Engineer: Which surface does the binder cover on this target, a DinB-like domain-containing protein from Micrococcales?

Analyst: A patch formed mainly by an early helix, the loop before it and the end of the chain. All structures and binding outcomes here are computer predictions rather than measurements.

Engineer: The target is: MESSAWEFEARYEDWLPGLALMRDALLEQLADADLDRNLGGDTLTWGQLIDDCAQMQGSYLDAFVELEQHWAPPRPPGQHRSTVAEILDDFHALDRELQRVLGTFSGEDWDAVITRPDGTRRTRRAQLEVHAQFMLIFLAKATVYARAQNRVIPPSLQTFVG

The starting minibinder, our first baseline, is: GMTEEEIREIFREVLSENPSPEDIFDHLAEVLEDFSDEDLQAMLDVARKAGHKLLTSVVSFEILHRVIR

This is the structural model for those sequences.
Amino acid sequence: MESSAWEFEARYEDWLPGLALMRDALLEQLADADLDRNLGGDTLTWGQLIDDCAQMQGSYLDAFVELEQHWAPPRPPGQHRSTVAEILDDFHALDRELQRVLGTFSGEDWDAVITRPDGTRRTRRAQLEVHAQFMLIFLAKATVYARAQNRVIPPSLQTFVG
Amino acid sequence: GMTEEEIREIFREVLSENPSPEDIFDHLAEVLEDFSDEDLQAMLDVARKAGHKLLTSVVSFEILHRVIR
């Protein structure tokens, strides 16, 4: 085995600050009116896309605590946050609570099993990987929106998403 | 490879030169491009021992970037 081959042990809690900064750097470029824009067709608006991300983040946070995961009820049409500042404040509150919750876990706590909505079962450790994956998926979608609307892609995000 | 002391000096310089977490991320990510895989692992270990979440995150993403590319 070559020394440069990574046996990357998943410590996905290390990723969270960077993912949050990439998200913030992109969202901070939006004006409040942009929240009602989509890319045409039946694409989600920015506000809907962002609300889906926040609802997913909340669902994972609750599951880390309760060991059962539930999807949020569908948001009524037209009900998304109306300002970017409110959105960022809400994400920062979720980030803080997630970091607090994850910080309470010792080694054996990470092996506790979460039951997902479809009945499949994953450890907290495995669920954190899936949490990071949905954040990456959101960033990929948001990058496409930003490029389609001729927005600046932050350098940190440009390096990672291309 | 790099010593722990050399690594801490790099982190200190990046932190001192940049007023915001976003600037720290951007600067450190650029700096990390030039380091070997072995040096990146050492840098990750130092950041983790220090409990510095932002530095740990940035080094982790550079490692991930090399693994997936």
């Amino acid at each position: 085995m070559e020394s440069s081959a990574w046996e990357f042990e998943a410590r996905y809690e290390d990723w969270l600050p960077g993912l949050a900064l990439m998200r913030d750097a992109l969202l901070e470029q939006l004006a409040d009116a942009d929240l009602d824009r989509n890319l045409g067709g039946d694409t989600l608006t920015w506000g809907q896309l962002i609300d889906d991300c926040a609802q997913m983040q909340g669902s994972y946070l609750d599951a880390f605590v309760e060991l059962e995961q539930h999807w949020a009820p569908p948001r009524p049409p037209g009900q998304h946050r109306s300002t970017v500042a409110e959105i960022l404040d809400d994400f920062h509150a979720l980030d803080r609570e997630l970091q607090r919750v994850l910080g309470t876990f010792s080694g054996e706590d990470w092996d506790a099993v979460i039951t997902r909505p479809d009945g499949t079962r994953r450890t907290r450790r495995a669920q954190l990987e899936v949490h990071a994956q949905f954040m990456l998926i959101f960033l990929a979608k948001a990058t496409v929106y930003a490029r389609a609307q001729n927005r600046v892609i932050p350098p940190s995000l440009q390096t990672f998403v291309g | 490879g790099m010593t722990e002391e050399e690594i801490r000096e790099i982190f200190r310089e990046v932190l001192s030169e940049n007023p915001s977490p976003e600037d720290i991320f951007d600067h450190l990510a650029e700096v990390l491009e030039d380091f070997s895989d072995e040096d990146l692992q050492a840098m990750l270990d130092v950041a983790r021992k220090a409990g510095h979440k932002l530095l740990t995150s940035v080094v982790s993403f550079e490692i991930l970037h090399r693994v997936i590319r």

Its D37 and R48 lie in helix 3 and S57 in helix 4, with no reliable pose to show contacts. Can D37Y/R48S/S57I be regarded as beneficial?

Analyst: No, it is predicted to be detrimental. The mutant has no dependable placement either, so contacts cannot say why.

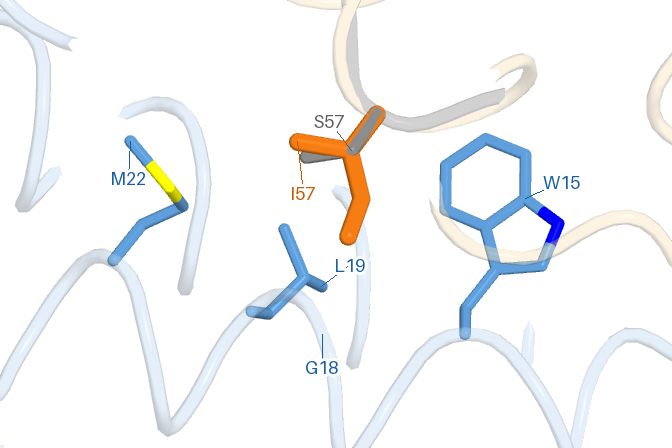
S57I near target W15, G18, L19 and M22, with the old binder overlaid on the new pose, the old side chain gray, the new one orange and target residues blue. Only one of the repeated predictions is pictured each time, with dashes for its possible hydrogen bonds; some don't hold up in repeat predictions, and the text doesn't count them.

Engineer: Up, down or flat after Q41M/K53V, in helices 3 and 4 of the same unplaced binder?

Analyst: Predicted binding is down. Both side chains become hydrophobic, yet no convincing interface emerges.

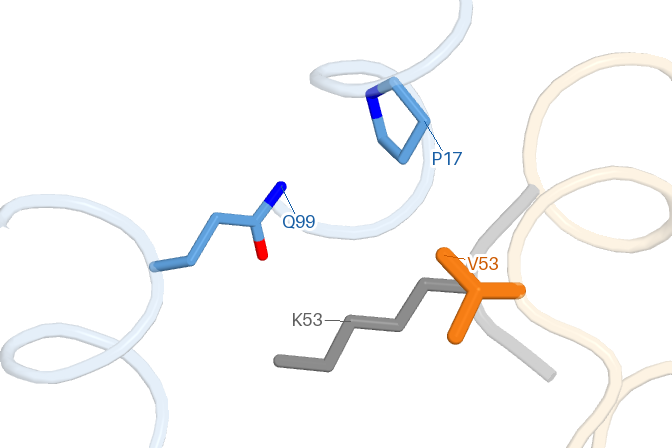
K53V with target P17 and Q99.

Engineer: Consider E22P/K53L, in helices 2 and 4, again without known contacts. Does it raise, lower or preserve binding?

Analyst: It lowers predicted binding. Proline can strain a helix, but with the pose still uncertain that is only a guess.

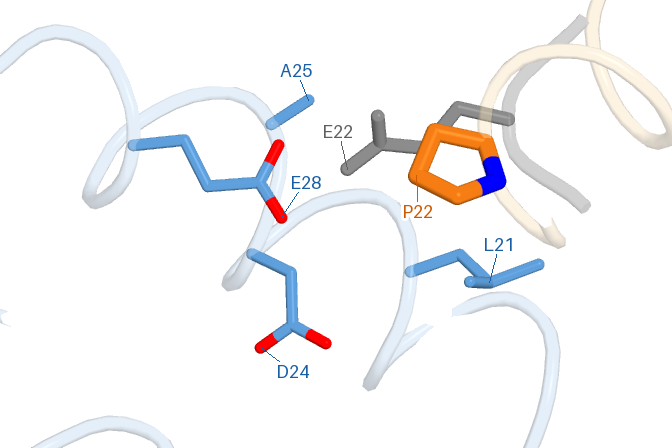
E22P with target L21, D24, A25 and E28.

Engineer: F25A/F61V shrinks aromatics in helices 2 and 4, their partners unknown. How does it compare with the baseline?

Analyst: It is expected to bind worse. It remains unplaced and may simply have less hydrophobic surface to bury.

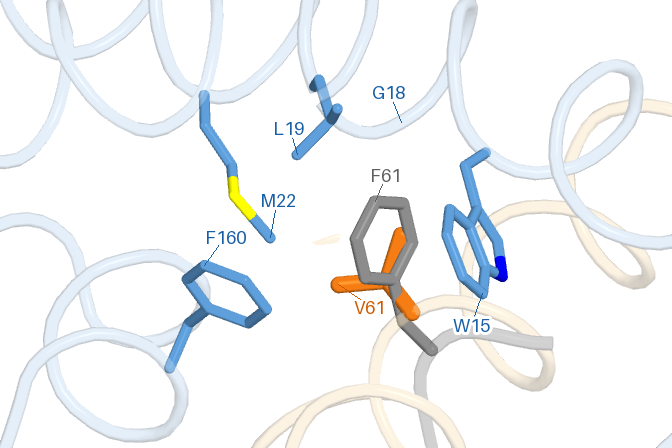
F61V with target W15, G18, L19, M22 and F160.

Engineer: P21E/D26V/L64A alters helices 2 and 4, still without contacts to go on. Is it beneficial?

Analyst: Yes, by prediction, and it becomes the baseline. A credible pose appears: E21 grazes target L21, V26 rests on target P155, and A64 on target W15. Valine probably suits a proline ring better than charged aspartate does, and alanine may leave room for the tryptophan, though the three effects are inseparable.

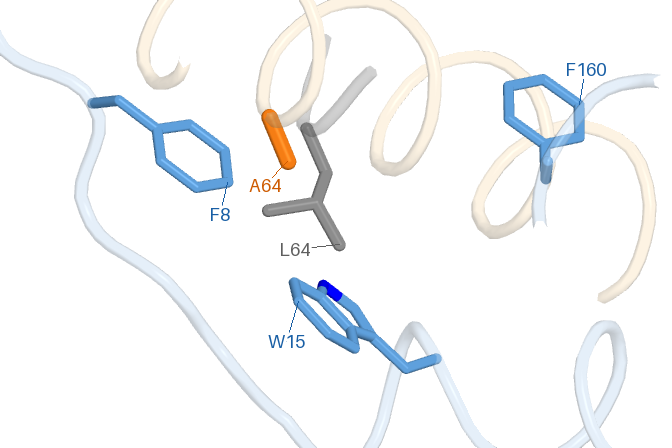
L64A with target F8, W15 and F160.

Engineer: Binder D37 lies against target W6, and E62 brushes target F160. Up, down or flat after D37E/E62K?

Analyst: Flat in the prediction, so the baseline stays. E37 and binder I63 both lose W6, while K62 still brushes F160. Those edge contacts seem to matter little.

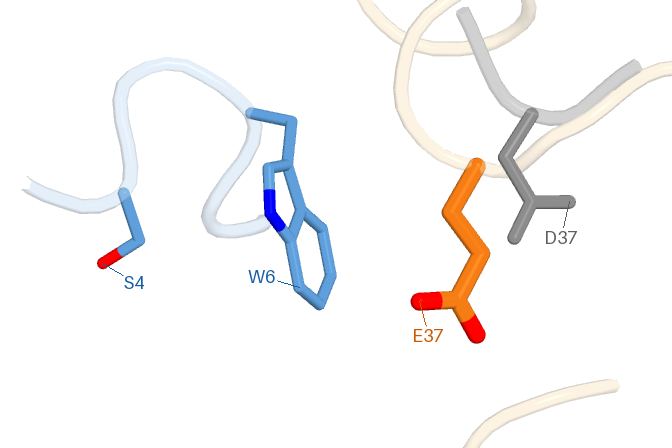
D37E with target S4 and W6.

Engineer: Binder F25 covers target L21, M22, S156 and F160, while F61 covers target W15, G18, L19, M22 and F160. What does F25Q/F61M do to binding?

Analyst: It lowers predicted binding, and the pose becomes unreliable. Trading both rings for a polar amide and a flexible chain probably leaves this largely hydrophobic surface poorly filled.

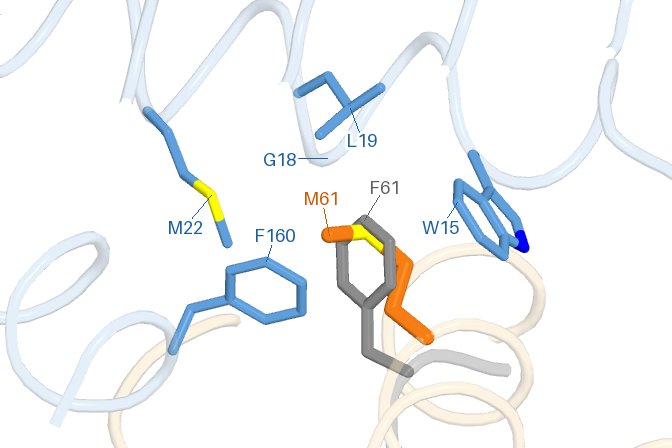
F61M with target W15, G18, L19, M22 and F160.

Engineer: Binder K53 leans on target P17 and hydrogen-bonds to target Q99; S60 skims target D14 and W15. How does K53E/S60I compare?

Analyst: It is modelled to bind worse, with no trustworthy pose. Added negative charge may suit this acidic target poorly, or isoleucine may crowd W15.

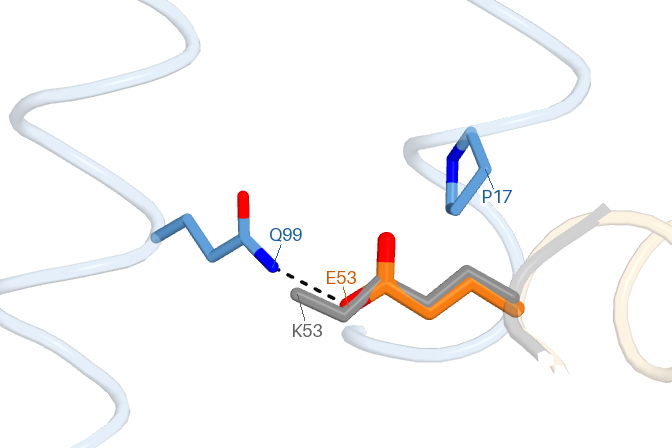
K53E with target P17 and Q99.

Engineer: F61L/R66I changes that central phenylalanine and a tail arginine with no steady partner. Is it beneficial?

Analyst: Yes, it is predicted to help, and both carry forward. L61 keeps target W15, G18 and F160 but loses L19 and M22. I66 nestles against target W15, L136 and F160, and binder S57 gains a hydrogen bond to the W15 backbone. The new hydrophobic contacts at 66 plausibly outweigh the losses at 61.

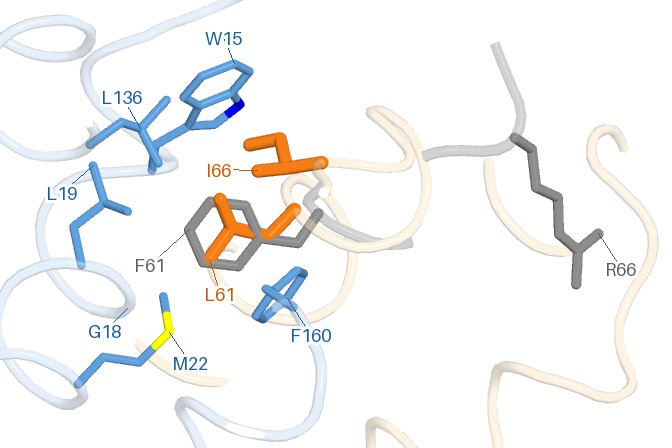
F61L and R66I with target W15, G18, L19, M22, L136 and F160.

Engineer: Binder I63, in helix 4, now has no stable contact, and tail residue V67 only grazes target F160 and G162. Up, down or flat after I63G/V67L?

Analyst: Sharply up in the prediction, giving a new baseline. L67 and binder F25 reach target T159. G63 lightly touches target F8, and binder L40 and L44 settle against that ring, although F25 and L61 lose target F160. Less bulk at 63 and more reach at 67 may let the binder reseat.

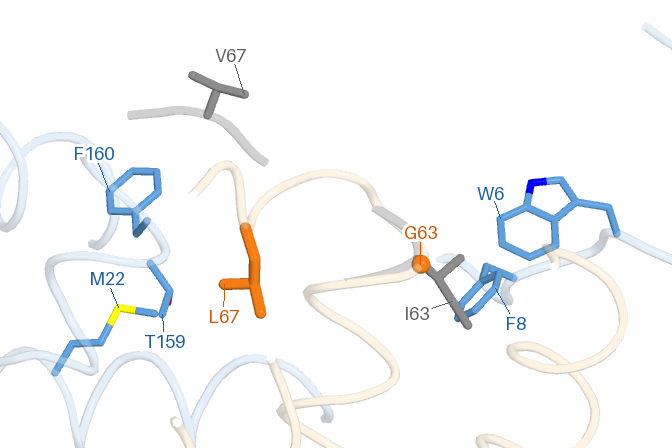
V67L and I63G with target W6, F8, M22, T159 and F160, the old binder overlaid on the new pose.

Engineer: Binder E22 hydrogen-bonds to the backbone and side chain of target S156, Q41 skims target W6, E7 and F8, and L67 sits on target T159. Does E22G/Q41A/L67A raise, lower or preserve binding?

Analyst: It greatly lowers predicted binding, and the placement becomes doubtful. The truncations probably remove a polar anchor and tail packing together.

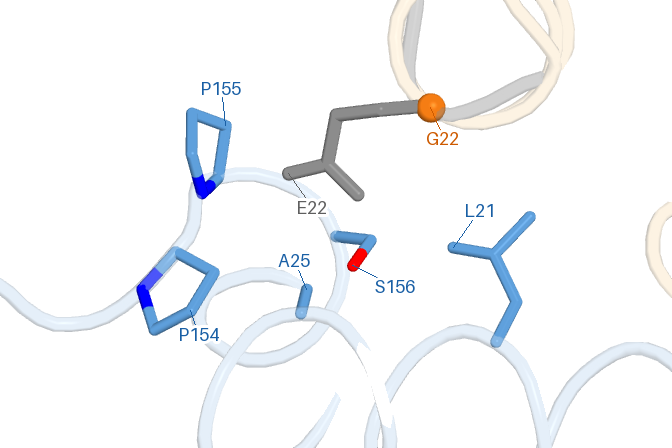
E22G with target L21, A25, P154, P155 and S156, the mutant overlaid on the earlier pose.

Engineer: Binder S20, in a loop, has no lasting contact, and L40 in helix 3 meets target F8. How does S20T/L40V compare?

Analyst: It is expected to bind worse. Neither new residue holds a contact, binder L61 loses target G18, and L67 shifts from target T159 to F160. Valine seems too short to reach F8, but that need not be the cause.

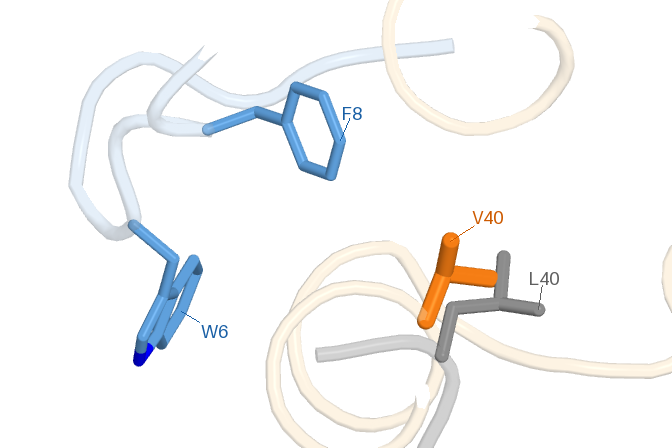
L40V with target W6 and F8.

Engineer: Binder D37 rests on target W6, Q41 skims that same loop, and L61 contacts target W15 and G18. Is D37S/Q41N/L61S beneficial?

Analyst: No, it is predicted to be highly detrimental. S37 grazes target F8, and N41 packs there while hydrogen-bonding to the backbone of target E7 and E9. However, S61 keeps only W15, and binder A64 and L54 lose target W15 and L21 respectively. New bonds at the rim apparently cannot offset a small polar residue in the hydrophobic center.

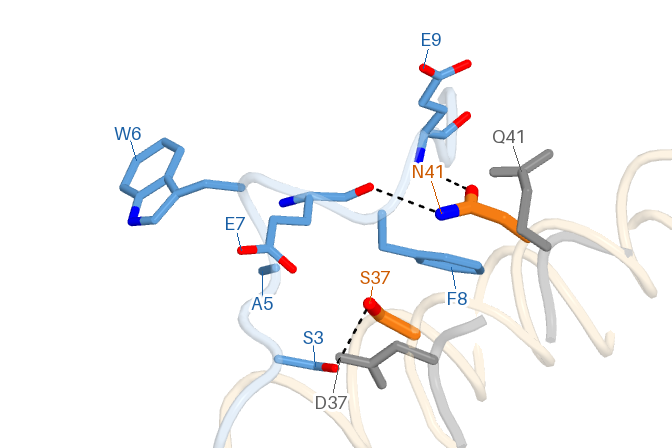
Q41N and D37S with target S3, A5, W6, E7, F8 and E9.

Engineer: Binder K53 lies on target P17, and L61 still on target W15 and G18. Up, down or flat after K53P/L61F?

Analyst: Predicted binding is up, and this is the new baseline. P53 keeps P17, while the restored F61 adds target L19, M22 and F160. Binder I68 gains a backbone hydrogen bond with F160. The ring probably fills the site better than leucine, and proline may steady the start of helix 4.

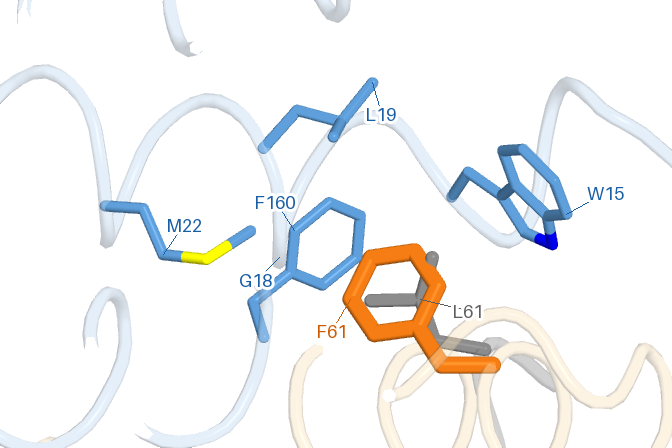
L61F with target W15, G18, L19, M22 and F160.

Engineer: Consider F35K/L40V/D45E. Binder F35, in a loop, and D45, in helix 3, have no steady partners, while L40 touches target F8. What happens to binding?

Analyst: The mutations raise predicted binding, and all carry forward. No new residue holds a target contact, so the interface does not explain the gain. L40V also appears in a losing mutant, leaving its own effect unresolved.

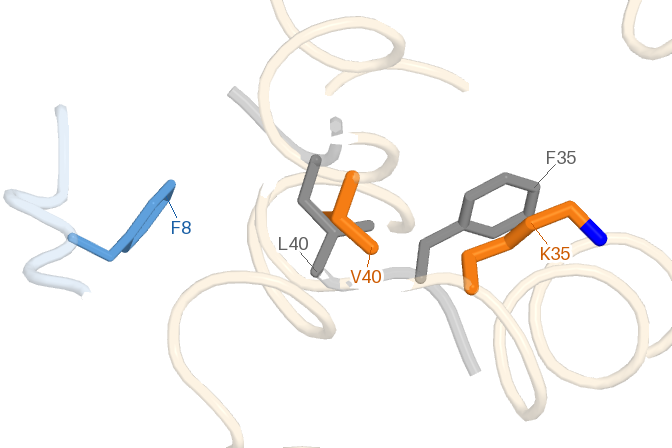
L40V and F35K with target F8.

Engineer: Binder E22 still hydrogen-bonds to target S156, and L67 lies against target F160. How does E22M/L67S compare?

Analyst: It is modelled to bind far worse. M22 on the binder touches target A25 and S156 without those hydrogen bonds. S67 bonds to the F160 backbone, but binder I68 loses target G162 and R69 loses its backbone bond to target T159. Both the polar anchor and the tail's grip appear to suffer.

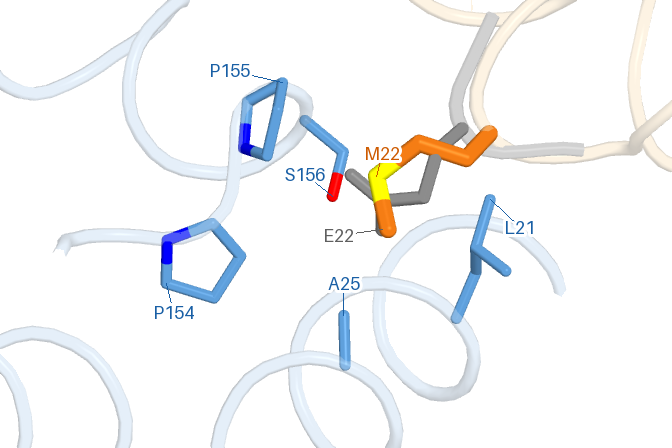
E22M with target L21, A25, P154, P155 and S156.

Engineer: With binder E22 bonded to target S156 and D37 on target W6, can E22D/D37Y be regarded as beneficial?

Analyst: No, it is predicted to be very detrimental, leaving no reliable pose. Aspartate keeps the charge but may fall short of S156. Tyrosine could also be responsible, since both mutants carrying it lose.

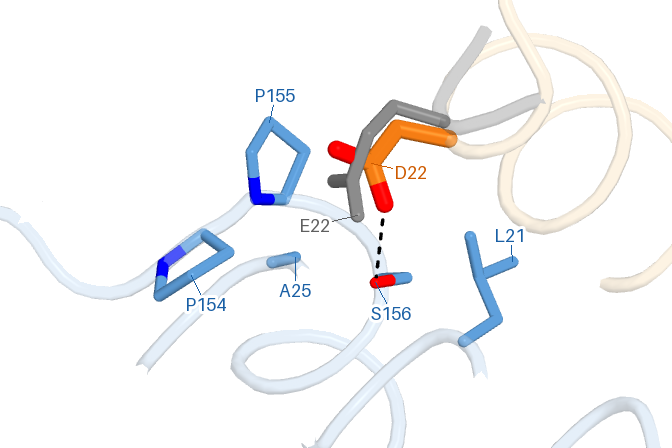
E22D with target L21, A25, P154, P155 and S156.

Engineer: Which design is best overall?

Analyst: The baseline reached with F35K/L40V/D45E, which has a confident modelled interface and far better predicted binding than the start: GMTEEEIREIFREVLSENPSEEDIFVHLAEVLEDKSDEDVQAMLEVARKAGHPLLTSVVSFEGAHILIR

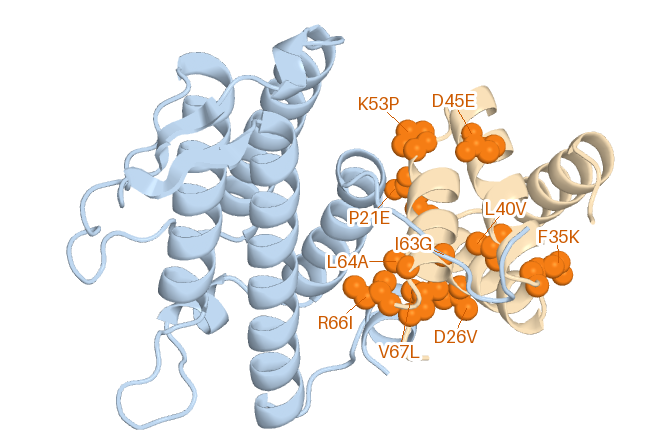
The final complex, with the target pale blue, the binder pale orange and side chains that differ from the start as orange spheres.

Engineer: What does this target want from a binder?

Analyst: The predictions favor a hydrophobic center, with phenylalanines at binder 25 and 61 covering target W15, G18, L19, L21, M22 and F160 between them. Around it they favor nonpolar V26 on target P155, small residues at 63 and 64 near target F8, and hydrophobic I66 and L67 against target F160. Binder I68 and R69 then bond backbone to backbone with target F160 and T159.

The favored polar contacts are binder E22 with target S156, S57 with the backbone of target D14 and G18, S60 with target W15, and a salt bridge from R48 to target D14.

The predictions argue against replacing E22, even with aspartate, against losing the ring at 25, and against small or polar residues at 61 and 67. Every mutant combines mutations, so these preferences for individual positions remain inferences.